Mutations in a minibinder against a bacterial type I restriction enzyme R protein N-terminal domain-containing protein

Target sequence: MAYSDFKTIDDVVQRLGVQVTSGNSLFATVCPIAPRPNFQEVLQDLVPLALNINTEKARSELIIAPLLLELRHHLSHKIGFFSGVEFTVDSQQGLAGFCDFLLSNSPDQVFPRAPVVCVVEAKNENIKMGYGQCIAEMVAAQVFNNRQGHAIPWILGIVTTGSNWKFLRYENQIATIDFDEYFITQVDHILGILIDTFHNLTPP

Starting binder sequence (77 residues): MSEEEKEDEKIRELQIKLLEKEAKKGNKLAKKVLKKAKKLSSKELDELFIFWTFLTKKKPKGKLYDEIMERMRRRGR

This is the structural model for those sequences.
């Protein structure tokens, strides 16, 4: 059993006991933060290329990873960035396998260290197909953080194609899917949400 | 027809309206996108619209563009 076995929202509800809600704007009041000008220039080239290739890998390499690295730059390289990393927390519950991206509030790049703050599920099409797996990964992050003695109030989840971005919040057996959908044309809003999350969930 | 489908159709109408406006101003990429748009699903048009905003030399702005982006954001998917 693995994260990829959570194909639908019903899978996380039935197998992990998670309640899933929607209908609320989670981040509408978060202040947007502009990326560096040179990053915006690079996106002008990379986004059209990724959309033309239209694979999960191209979108991950050319849009998602570059944006997460821009986030890491804005946080003074004090967060951990992991791509395609194994993150096995509880094999018996299916909380096992690889995450497309995982962000921790630790500068250690050898292994993910608690607290894990954000997990990202990449898709090349229908974002709704990623909710189940993303929520399972968020549950795993919370379990991991608790076991390591670095609990945080909630876990950020993202399902994205690179061009459109949906945020999720997981707290105490409740997964909330943000009502709002963000697009890469509004990269400042996406970056703002990510920075705000690290500031709020990992106090000094 | 679901409320989601009605909103998708409204967004599609506005995206096409903006592309038509830009094509009339001489935006050749908008003209190419318009030729494809009529054959595309709403999801496919969303992607092509985003593609256009990144490749077009004169970036879209103004009330119509702002409405399109706001409706896409608030669509409730």
């Amino acid at each position: 059993m693995a994260y990829s076995d959570f194909k639908t929202i019903d899978d996380v509800v039935q197998r992990l006991g998670v309640q899933v809600t929607s209908g609320n704007s989670l981040f509408a009041t978060v202040c947007p933060i502009a990326p560096r000008p040179n990053f915006q220039e690079v996106l002008q080239d990379l986004v059209p290329l990724a959309l033309n290739i239209n694979t999960e890998k191209a979108r991950s390499e050319l849009i998602i990873a570059p944006l997460l690295l821009e986030l890491r730059h804005h946080l003074s390289h004090k967060i951990g960035f992991f791509s395609g990393v194994e993150f096995t927390v509880d094999s018996q519950q299916g909380l096992a396998g690889f995450c497309d991206f995982l962000l921790s509030n630790s500068p250690d790049q050898v292994f993910p260290r608690a607290p894990v703050v954000c997990v990202v599920e990449a898709k090349n099409e229908n974002i709704k197909m990623g909710y189940g797996q993303c929520i399972a990964e968020m549950v795993a992050a919370q379990v991991f953080n608790n076991r390591q003695g670095h609990a945080i109030p909630w876990i950020l989840g993202i399902v994205t194609t690179g061009s459109n971005w949906k945020f999720l919040r997981y707290e105490n057996q409740i997964a909330t899917i943000d009502f709002d959908e963000y697009f890469i044309t509004q990269v400042d809003h996406i970056l703002g949400i990510l920075i705000d999350t690290f500031h709020n969930l990992t106090p000094p | 027809m679901s409320e989601e489908e009605k909103e998708d159709e409204k967004i599609r109408e506005l995206q096409i309206k903006l592309l038509e406006k830009e094509a009339k101003k001489g935006n050749k990429l908008a003209k190419k996108v318009l030729k494809k748009a009529k054959k595309l699903s709403s999801k496919e048009l969303d992607e092509l619209f985003i593609f256009w905003t990144f490749l077009t030399k004169k970036k879209p702005k103004g009330k119509l563009y702002d409405e399109i982006m706001e409706r896409m954001r608030r669509r409730g998917r």

The site on the target combined a largely nonpolar helical patch, including L43, V47, P48 and L51, with a loop running through F179 to Q186. Binder helix 3 laid F51, F54 and L55 against the patch and I50 against the loop, while its E47 formed a salt bridge with target R59. Binder helix 4 met the loop through M69, M72, R73 and R74. All structures and outcomes described here were computed from models of the interface, not measured. Each round mutated the template, meaning the best design so far.

Round 1 tested F54Y in helix 3, and the variant ranked far lower than the starting design. Binder F54 had nestled among target L43, Q44, V47, P48, I184 and T185, bridging helix and loop. With tyrosine, the binder could not be placed reliably, perhaps because a hydroxyl is costly to bury in a mostly nonpolar pocket.

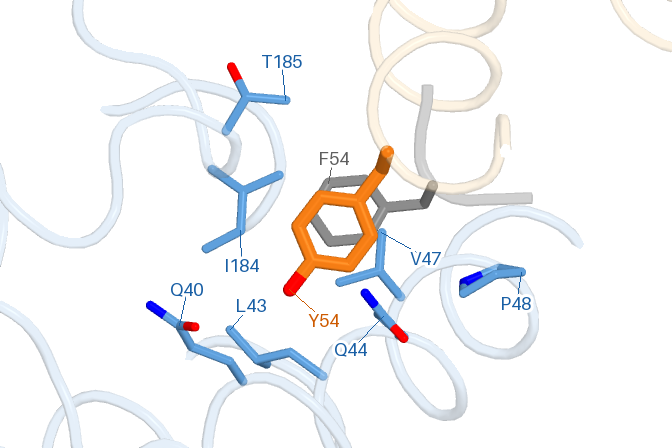
F54Y is shown with the old side chain in gray, the new one in orange and target residues, including L43, V47, P48 and I184, in blue. Here and below, any dashes link polar atoms that lie close in one sampled model; the text follows the consensus of the predictions, so the two can differ.

In round 2, F54I underperformed in silico by a wide margin. No dependable binding arrangement emerged. The shorter, branched isoleucine probably could not fill the space occupied by the flat ring.

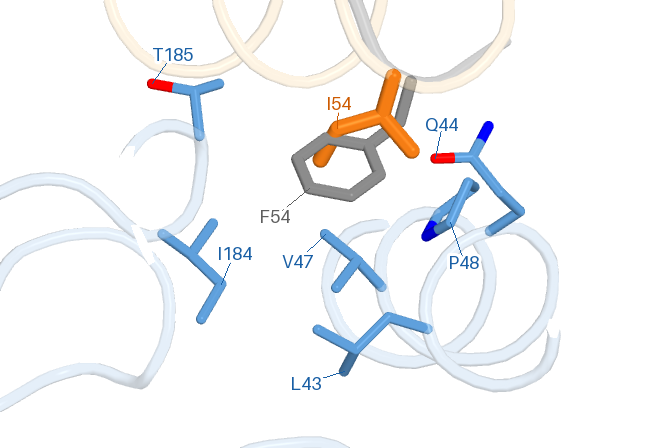
F54I is laid onto the template's pose beside target L43, V47, P48 and I184.

Round 3 introduced R74L in helix 4, and predicted affinity was lower. Leucine kept the contact with target F179 but gave up the salt bridge to D180 and the hydrogen bond to S25, suggesting that arginine's charged tip contributed here.

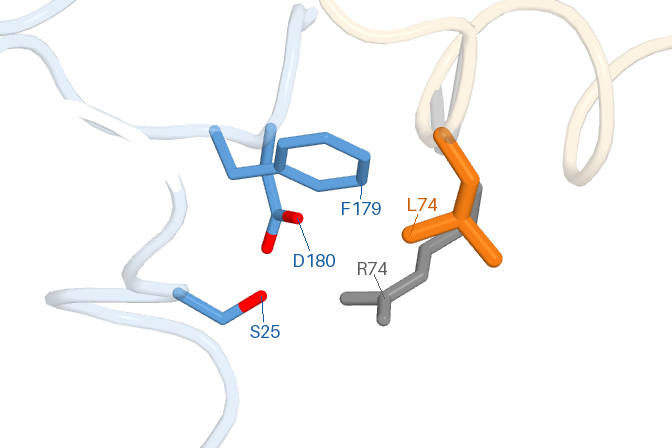
R74L is shown with target S25, F179 and D180.

With F54L in round 4, the modelled interaction became much weaker. The binder's position was too uncertain to assign contacts. Since leucine is also nonpolar, the pocket appeared to need phenylalanine's size or shape as well as its hydrophobicity.

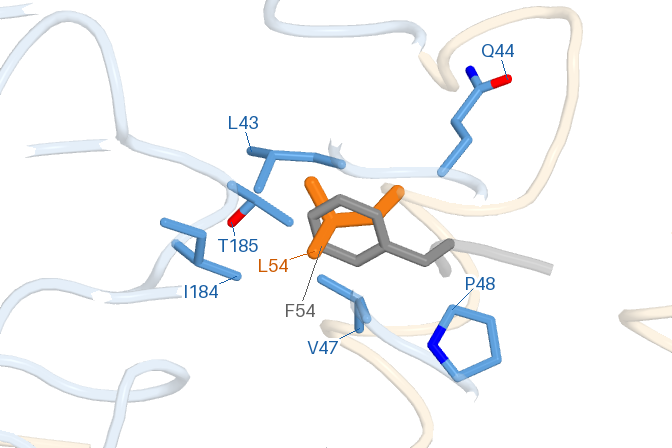
F54L is shown among target L43, V47, P48 and I184.

F51E, in helix 3, left the ranking about the same in round 5 and was not kept. Phenylalanine had rested on target P48, L51 and N52; glutamate still touched P48 and hydrogen-bonded to N52, which may have offset the lost packing. Elsewhere, binder K43 lost contact with target E125.

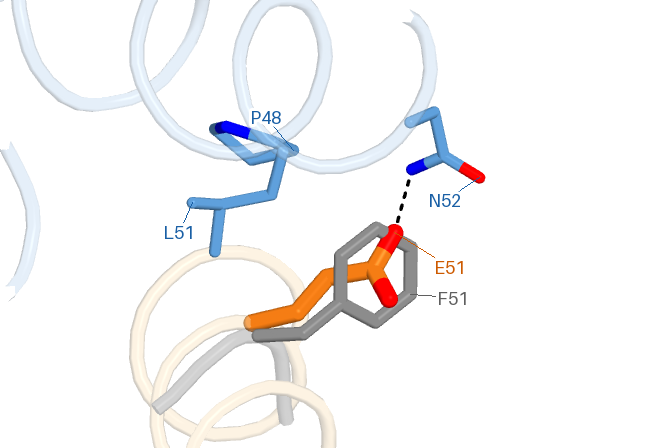
F51E is shown with target P48, L51 and N52.

Round 6 placed M69Q in helix 4, and this design outperformed the template in silico and replaced it. Methionine had leaned on target F183, whereas the glutamine amide hydrogen-bonded to target T185, against which binder T53 now also settled. These gains apparently outweighed the loss of contacts from binder K43 to target E125 and from binder R74 to target S25 and F179.

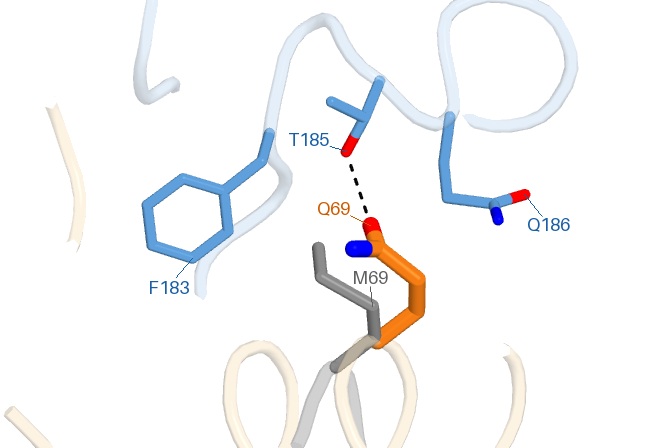
M69Q is shown with target F183, T185 and Q186.

In round 7, I50M in helix 3 ranked far below the new template. Isoleucine had sat against target F183 and T185, and the methionine variant yielded no trustworthy model of the complex. A longer, more flexible side chain may have supported this loop less well than a compact, branched one.

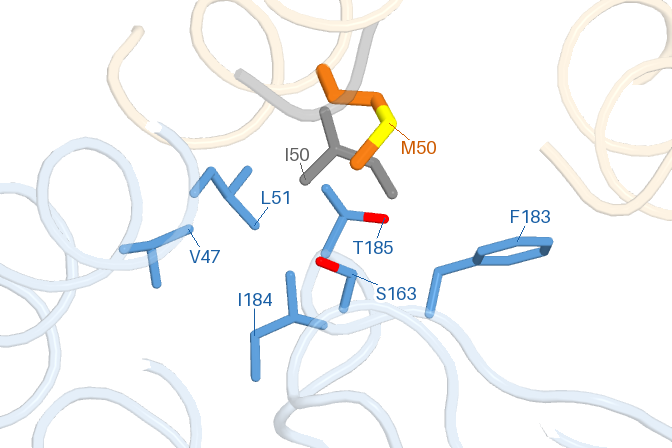
I50M is shown with target V47, L51, F183 and T185.

Round 8 tried F51Q, with essentially no change in predicted affinity, and the template stood. Glutamine lost the contact with target L51 but stayed against P48 and hydrogen-bonded to the P48 backbone and to N52. As with glutamate, polar contacts seemed able to stand in for the ring.

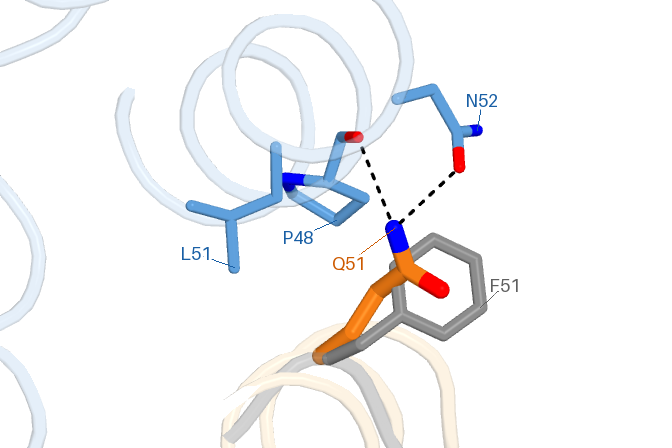
F51Q is shown beside target P48, L51 and N52.

F54Y was repeated in round 9, now alongside Q69, and predicted affinity fell steeply. The well-defined packing of F54 again gave way to an uncertain placement, so the change in helix 4 had not made the hydroxyl tolerable.

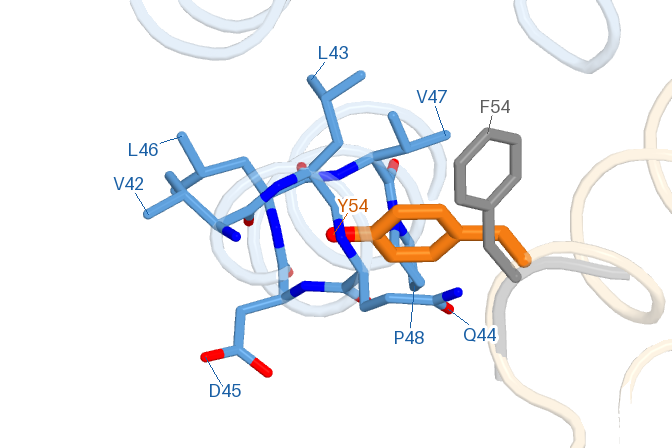
F54Y is laid onto the template's pose with target residues V42 through P48.

Round 10 made T56Q in the loop after helix 3, and the modelled interaction grew stronger. Threonine had made no consistent contact, while Q56 hydrogen-bonded through its backbone to target Q44. The side chain's role was therefore probably indirect, perhaps a shift in the loop's preferred shape. The template now carried M69Q and T56Q.

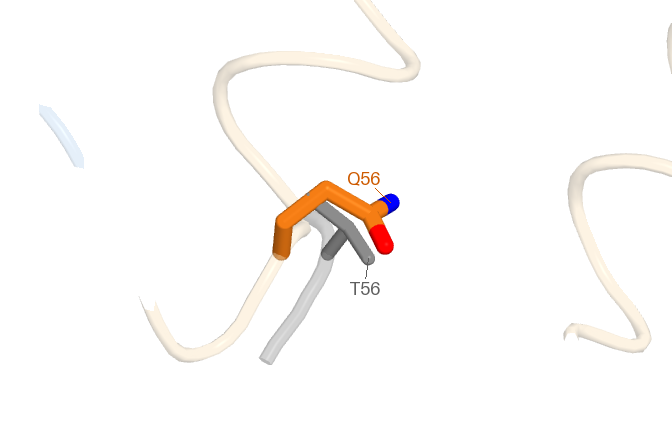
T56Q is shown with no target residue near enough to be drawn.

Applied to this template in round 11, F54L ranked far lower. Leucine reached target V47 and T185 but lost the ring's contacts with L43, Q44, P48 and I184, supporting the inference that a smaller side chain underfilled the pocket.

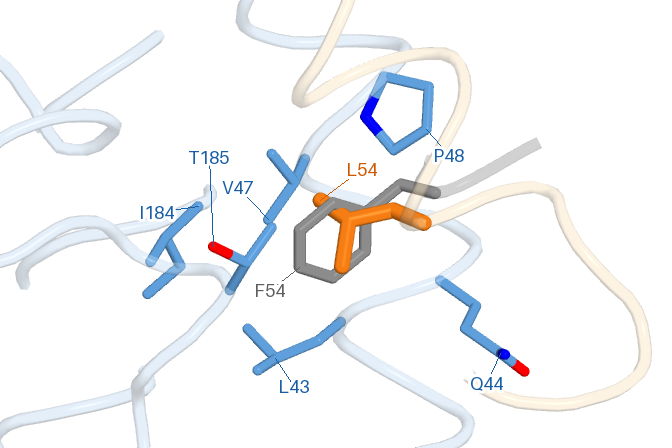
F54L is shown with target L43, Q44, V47, P48, I184 and T185.

In round 12, Q56E underperformed in silico. The backbone hydrogen bond to target Q44 survived, but binder T53 no longer rested on target T185. That loss or the added negative charge may have been responsible; the contact at position 56 did not explain the decline.

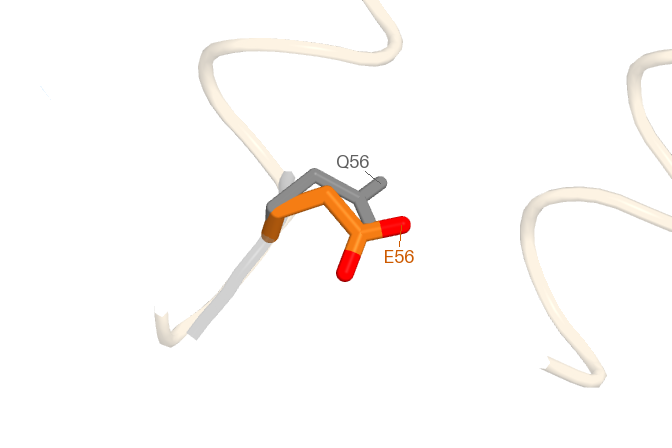
Q56E is shown without target residues, none being close enough to draw.

Round 13 brought K43R in helix 3, which ranked about level with the template and was not adopted. Lysine had only grazed target N126, and arginine brushed N126 and N164, consistent with a peripheral position. Added packing between binder R73 and target Q186 brought no evident benefit.

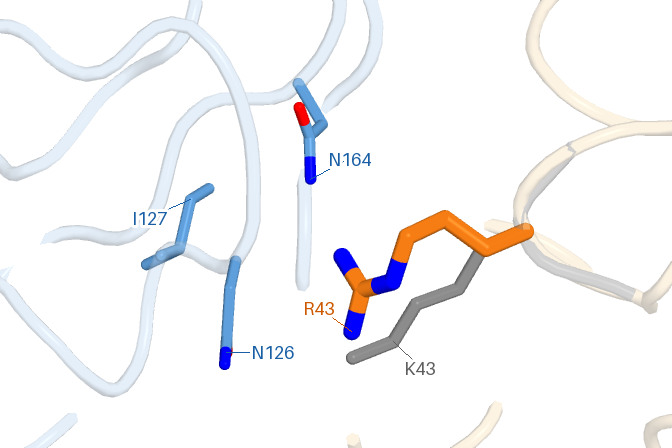
K43R is shown with target N126, I127 and N164.

After R73T in round 14, the modelled interaction was about as strong as before, and the template kept arginine. Threonine lost the contact with target Y182 but preserved the packing against D180, the backbone-to-backbone hydrogen bond with E181 and the hydrogen bond to Q186. It also added a bond to the E181 backbone. Much of this helix 4 position's role thus seemed independent of a long, charged side chain.

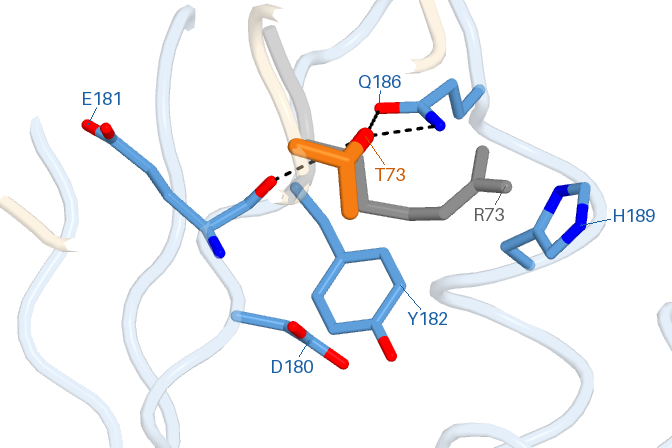
R73T is shown with target D180, E181, Y182 and Q186.

Round 15 tested I50L, and predicted affinity dropped. Leucine touched target F183 and T185 just as isoleucine had, and binder R73 even gained a salt bridge to target D180 and packing against Q186. The contacts did not account for the result, though together with I50M it suggested a preference for isoleucine's branching close to the backbone.

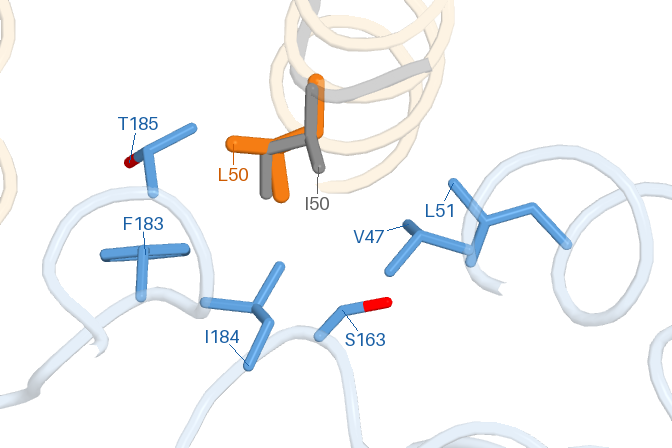
I50L is shown among target V47, L51, F183 and T185.

In round 16, Q69N performed about the same in silico and was not carried forward. The shorter amide retained the hydrogen bond to target T185 and also touched Q186, suggesting that the polar group mattered more than side-chain length.

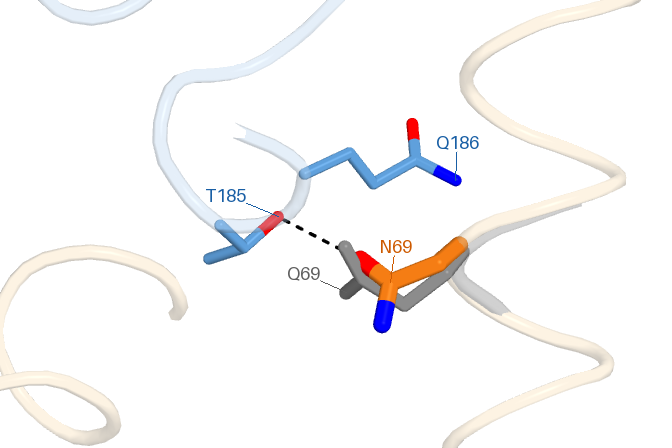
Q69N is shown with target T185 and Q186.

The best design overall was the template from round 10, carrying M69Q and T56Q. It ranked far higher than the starting design, and its interface was predicted with confidence.

Final binder sequence: MSEEEKEDEKIRELQIKLLEKEAKKGNKLAKKVLKKAKKLSSKELDELFIFWTFLQKKKPKGKLYDEIQERMRRRGR

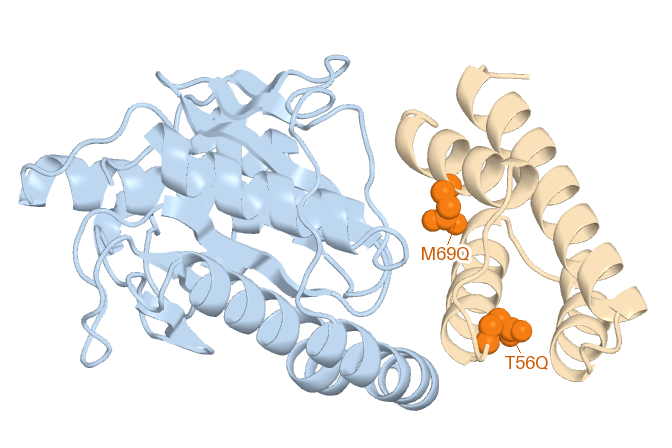
The whole final complex is shown with the target in pale blue, the binder in pale orange and the mutated side chains Q56 and Q69 as orange spheres.

Taken together, the predictions favored a closely fitted nonpolar core with polar contacts around it. Binder position 54 needed phenylalanine to span the target's L43 to P48 helical patch and its I184 and T185 loop residues, and position 50 did best with isoleucine against target F183 and T185. Around them, the models preferred an amide at 69, either glutamine or asparagine, bonding to target T185; glutamine at 56, with its backbone reaching target Q44; and arginine at 74, paired with target D180. Binder E47, L55 and M72 kept their contacts with target R59, P48 and F183, respectively, but were never varied. Binder positions 43, 51 and 73 tolerated the substitutions tried. The changes to avoid, by these predictions, were tyrosine, isoleucine or leucine at 54 and methionine at 50 above all, followed by leucine at 50 or 74 and glutamate at 56.